The target is the tail completion protein gp17 from Hyphomicrobiales.

Target sequence: MRALSDALYARMAEDSALTALLGEWQGNPSIITFRPVPDDAERPIILASTTVSDVDRDITNARGRQVVRDIAIYGRADSQFDAVEIAAERVRALFHRRPLTVAGFRVIVVTATGPILAPTDPDETGRIITLTIRMDEQP

Starting minibinder sequence: NESSSSSGLDSLEERLLMLRRLKAVLEQNGIDADFDEQIKKVETEDDYDALSDEGLEAIAEKKKAQ

The predicted pose of the binder on its target:
Amino acid sequence: MRALSDALYARMAEDSALTALLGEWQGNPSIITFRPVPDDAERPIILASTTVSDVDRDITNARGRQVVRDIAIYGRADSQFDAVEIAAERVRALFHRRPLTVAGFRVIVVTATGPILAPTDPDETGRIITLTIRMDEQP
Amino acid sequence: NESSSSSGLDSLEERLLMLRRLKAVLEQNGIDADFDEQIKKVETEDDYDALSDEGLEAIAEKKKAQ
Repeated sequence: MRALSDALYARMAEDSALTALLGEWQGNPSIITFRPVPDDAERPIILASTTVSDVDRDITNARGRQVVRDIAIYGRADSQFDAVEIAAERVRALFHRRPLTVAGFRVIVVTATGPILAPTDPDETGRIITLTIRMDEQP
Repeated sequence: NESSSSSGLDSLEERLLMLRRLKAVLEQNGIDADFDEQIKKVETEDDYDALSDEGLEAIAEKKKAQ
């Protein structure tokens, strides 16, 4: 859902504390909400394009959705381990039980879990924050 | 106020570890004035938040100056 991806990007990209820890891609923080992931995006990088689940809850007067999204943070294992750890905790803090504006929806609650270890190649380090977002379509 | 200890850092030990990680990142960016002394003064969540924000701002300013 593009409105949600735009909201995730905006929240992370506008936070100077988070972006201070990230590489750059084409003059912007390395926060990628689309596929394919650019090969030339500088590490540390955030990948926020993965929807784990998207469930409709249209039972009564509300057109509700519950969306689960992963936010993965990767860096070089030899030099960026600490930056990735700090970035993961910052991402959790930016979203957990915080307001989020998603165009066309009323967001009820955002919860964040993690960080957990991400699968990586040996030369990389990675963490995943999982967001669970309850929201209703606005009339 | 958004400071309602919603981070995954529940103990002073975890907060101090995270600040030591931040110190390492500051050093990688050539920033190391007095951070060790400031870490020793951290006792509360508010202390952690303030020092963490200060360190990250310093990194952001250093990157902007490149």

All structures and binding outcomes described here come from computation, not from measurement.

## Step 1: R21A

The replacement R21A, in the binder's first helix, is predicted to impair binding. Arginine lies against target D82, E85 and I86 and forms a salt bridge with D82. Alanine still touches D82 and I86 but gives up E85 and the charge pairing, which probably explains the cost.

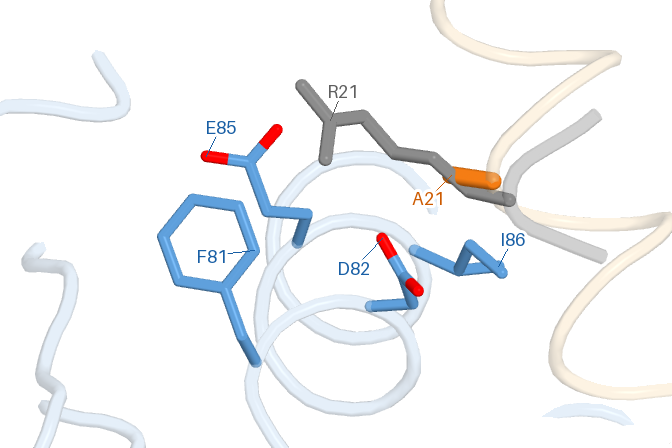
R21A beside target F81, D82, E85 and I86, with the old side chain in gray, the new one in orange and target residues in blue, as in all close-ups. Here and below, any dashes link polar atoms that lie close in one sampled model; the text follows the consensus of the predictions, so the two can differ.

## Step 2: S6Q/V25T

Together, S6Q/V25T score far below the current lead, and no reliable binding pose emerges. The binder's loop residue S6 only grazes target R92 and H96, whereas V25, in helix 1, rests on target D82 and A83. Threonine's hydroxyl may suit that spot poorly, but the two replacements cannot be judged separately.

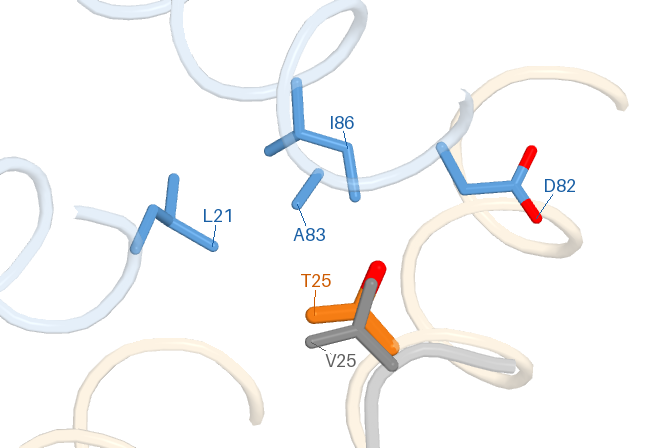
V25T with target L21, D82, A83 and I86.

## Step 3: I59L

In helix 3, I59L is predicted to diminish binding. Both side chains contact target A20, but the pose shifts, and binder K63 loses its hydrogen bond to the backbone of target L22. Moving a single branch point apparently changes how the helix sits.

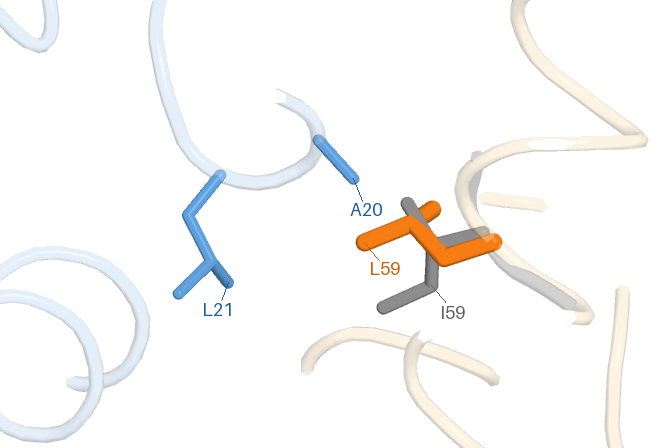
I59L next to target A20 and L21.

## Step 4: R21N

R21N is expected to reduce affinity sharply, leaving the binder without a dependable pose. Asparagine is short and uncharged, so it is unlikely to reproduce either arginine's salt bridge to target D82 or its nonpolar contact with target I86.

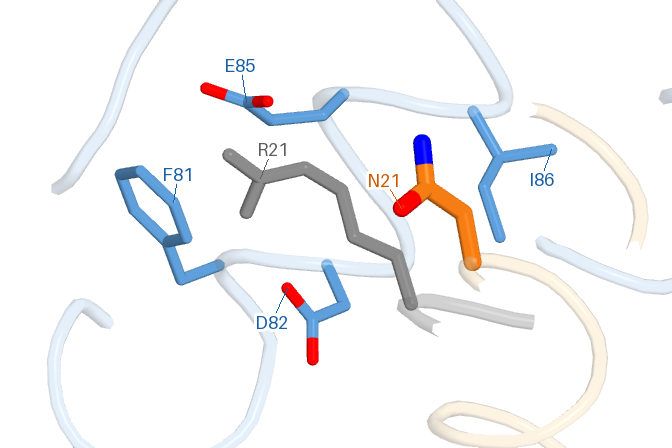
R21N among target F81, D82, E85 and I86.

## Step 5: G8Y/R21N

The pair G8Y/R21N is predicted to be very harmful, again with no credible pose. In the current lead, loop residue G8 merely brushes target E89 and R92. R21N causes such a loss by itself, so all that can be said of the tyrosine is that it does not compensate.

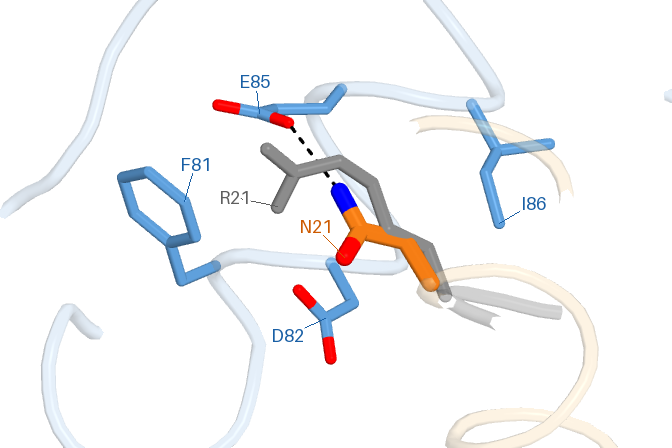
The R21N replacement of G8Y/R21N, with target F81, D82, E85 and I86.

## Step 6: L56V

Shortening a helix 3 side chain with L56V is predicted to impair binding. Leucine spans target A17 and L21, while valine reaches only A17. This nonpolar patch seems to need the extra length.

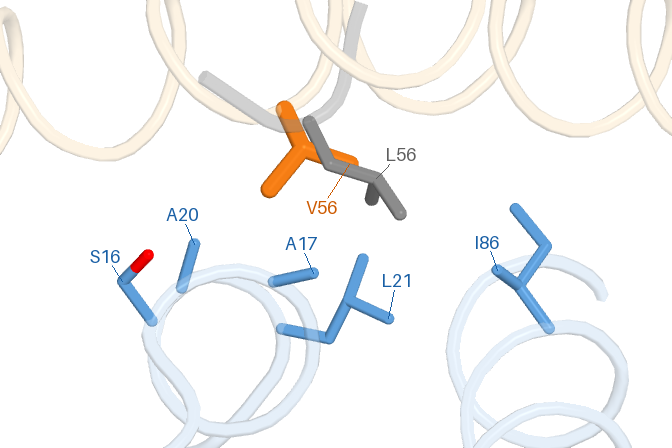
L56V facing target S16, A17, A20, L21 and I86.

## Step 7: K63W

K63W scores far below the current lead and cannot be placed on the target with confidence. Near the end of helix 3, lysine leans on target A20 and donates a hydrogen bond to the backbone of target L22. A bulky, rigid indole probably cannot imitate that flexible reach.

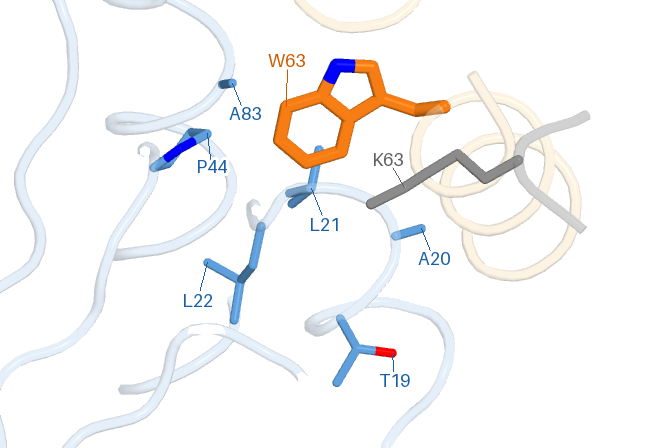
K63W laid onto the earlier design's pose, with target T19, A20, L21, L22, P44 and A83.

## Step 8: A24R

A24R is predicted to improve binding. Alanine at this helix 1 position hardly reaches target D82, but arginine forms a salt bridge with it. The acid now has two positive partners about a helical turn apart, binder R21 and R24, a likely source of the gain. This variant becomes the current lead.

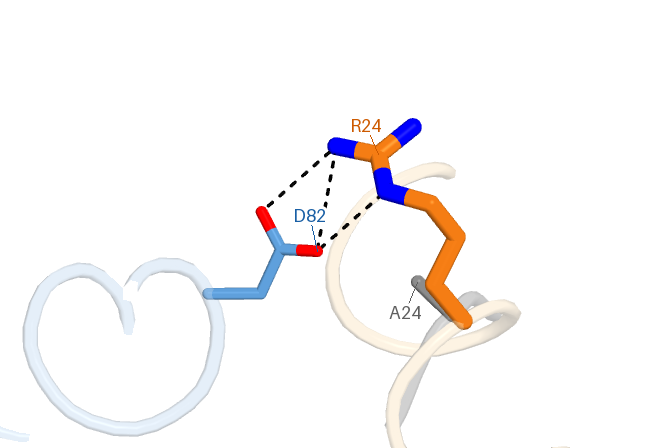
A24R beside target D82.

## Step 9: R21M

R21M is expected to reduce affinity. Methionine keeps the contacts with target D82, E85 and I86, and binder M18 gains one with target E89, but the salt bridge from position 21 disappears. The charge therefore appears to matter in its own right, even with R24 present.

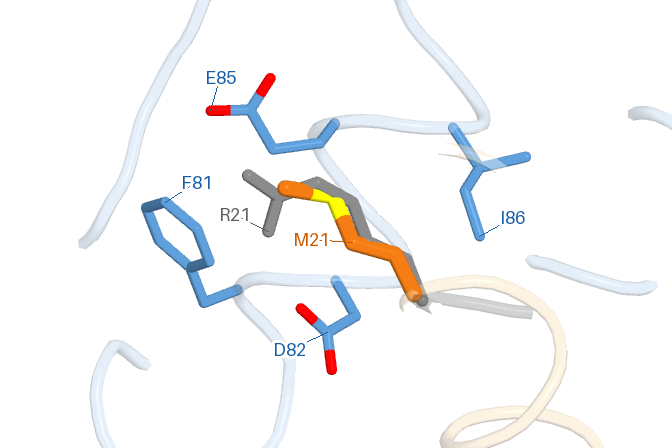
R21M against target F81, D82, E85 and I86.

## Step 10: E2P/L9H

Two replacements in the binder's N-terminal loop, E2P/L9H, are predicted to be harmful. Position 2 has no lasting target contact before or after. L9 rests on target E89, whereas histidine only skims target R92. That lost packing is a plausible cause, though neither replacement is isolated here.

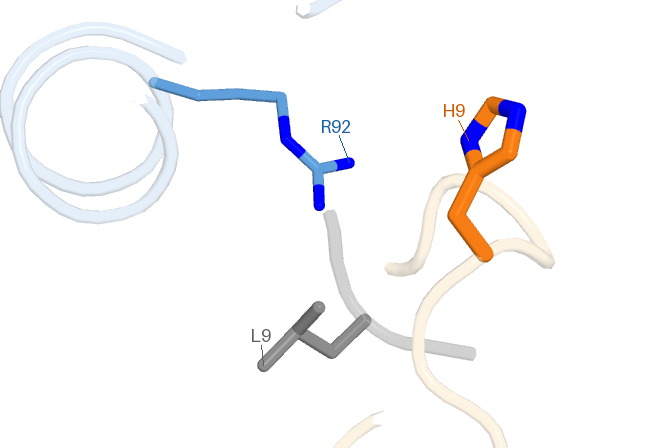
L9H near target R92, with the old binder laid onto the new pose.

## Step 11: G8A/K63M

G8A/K63M is predicted to diminish binding greatly. Loop position 8 remains a marginal contact. Methionine cannot make lysine's hydrogen bonds to the backbone of target A20 and L22, and it scarcely touches A20.

Helix 1 changes its contacts too. Binder R21 gains target F81, binder V25 trades target A83 for I86, and binder Q28 loses its hydrogen bond to the backbone of target S79. The missing hydrogen bonds may explain the drop, although G8A could share responsibility.

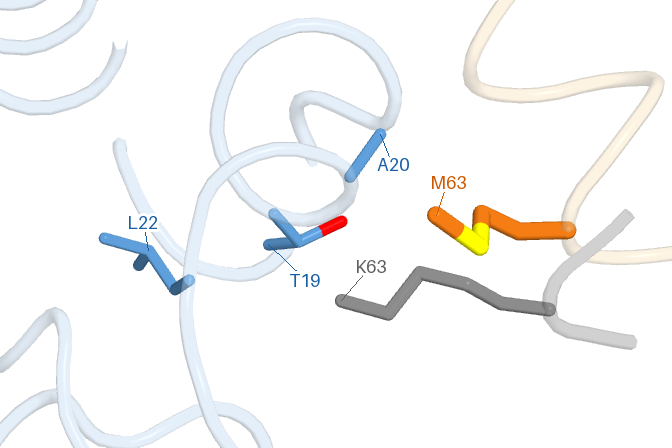
K63M with target T19, A20 and L22.

## Step 12: I59W

With I59W, the design scores far below the current lead and has no trustworthy pose. Isoleucine sits against the small target residue A20, where tryptophan may be too large. Since leucine also does worse, shape seems to count here as well as size.

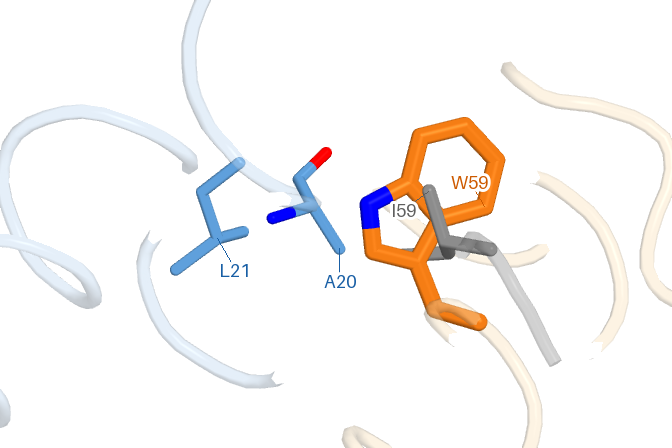
I59W next to target A20 and L21.

## Step 13: A60M

A60M, in helix 3, is predicted to impair binding. Alanine lightly touches target S16 and A20, while methionine makes fuller contact with S16. The contacts do not explain the decline.

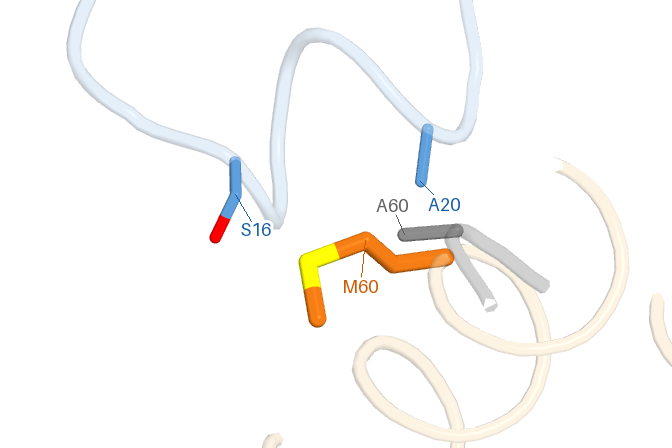
A60M beside target S16 and A20.

## Step 14: V25N

V25N is predicted to be strongly harmful, and no convincing pose is found. It puts a polar amide where valine meets target D82 and A83. Together with the earlier threonine-containing variant, this suggests a preference for a nonpolar side chain.

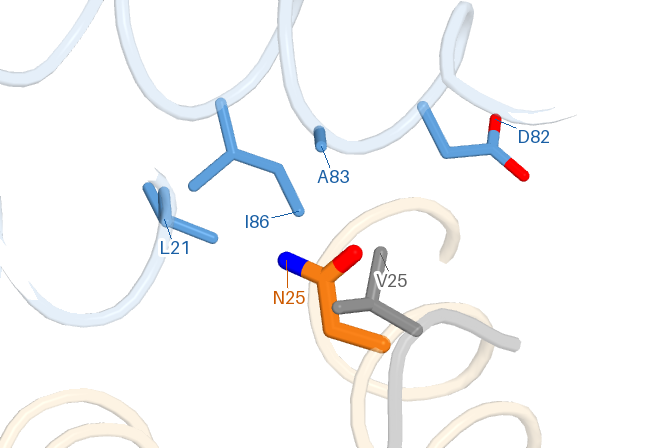
V25N laid onto the earlier design's pose, with target L21, D82, A83 and I86.

## Step 15: L9H/S52M

The combination L9H/S52M is predicted to boost binding. Histidine again leaves target E89 for a glancing contact with R92. In helix 3, S52 has no consistent partner, while methionine just reaches target I86 and E89. Nearby, binder M18 gains contacts with target E85 and E89, and binder R21 with target F81.

Methionine may help the neighboring side chains settle against the target, but S52M is never tried alone. Both replacements pass into the current lead.

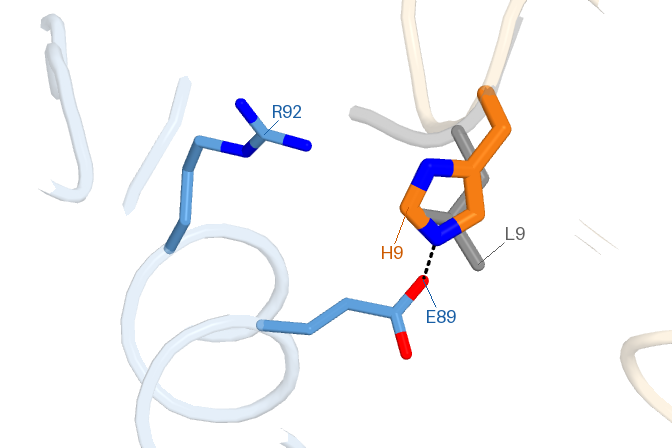
L9H with target E89 and R92.

## Step 16: E2P

On its own, E2P is predicted to be harmless, scoring about level with the current lead, and it is not retained. Neither glutamate nor proline holds a contact with the target. This hints that L9H caused the loss in step 10, although the binder has since changed.

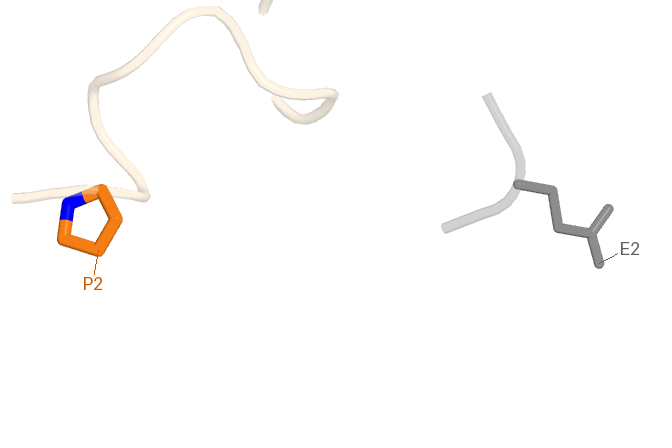
E2P, with the old binder laid onto the new pose and no target residue close enough to draw.

## What the target favors

The best design carries L9H/A24R/S52M and scores far above the starting binder, with a confidently predicted interface.

Final sequence: NESSSSSGHDSLEERLLMLRRLKRVLEQNGIDADFDEQIKKVETEDDYDALMDEGLEAIAEKKKAQ

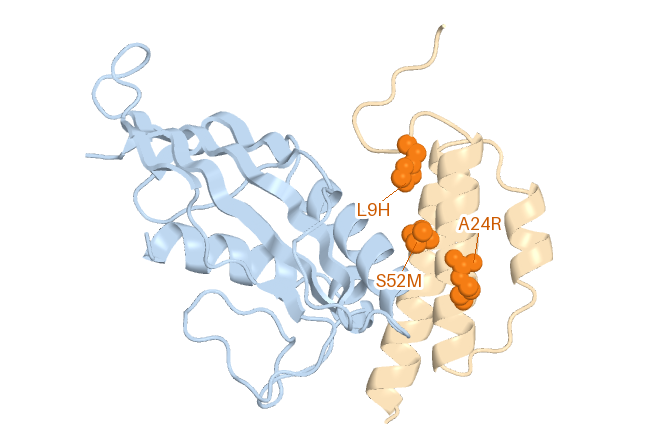
The whole final complex, with the target in pale blue, the binder in pale orange and the side chains that differ from the start as orange spheres.

On helix 1, the predictions favor arginines at binder positions 21 and 24, both paired with target D82, and a compact nonpolar V25 against target D82 and A83. Binder M18, R21 and L22 gather around target I86, while binder Q28 hydrogen-bonds to the backbone of target S79.

On helix 3, they favor leucine at 56 to reach target A17, L21 and I86, isoleucine at 59 against target A20, a small residue at 60, and lysine at 63 to bond with the backbone of target A20 and L22. Binder Y48 hydrogen-bonds to target E89 and binder D53 pairs with target R90, though neither position is varied. H9 and M52 are supported only as a pair.

The changes to avoid, according to the predictions, are removing the charge at binder position 21, making 25 polar, shortening 56, reshaping 59, and adding bulk at 59, 60 or 63.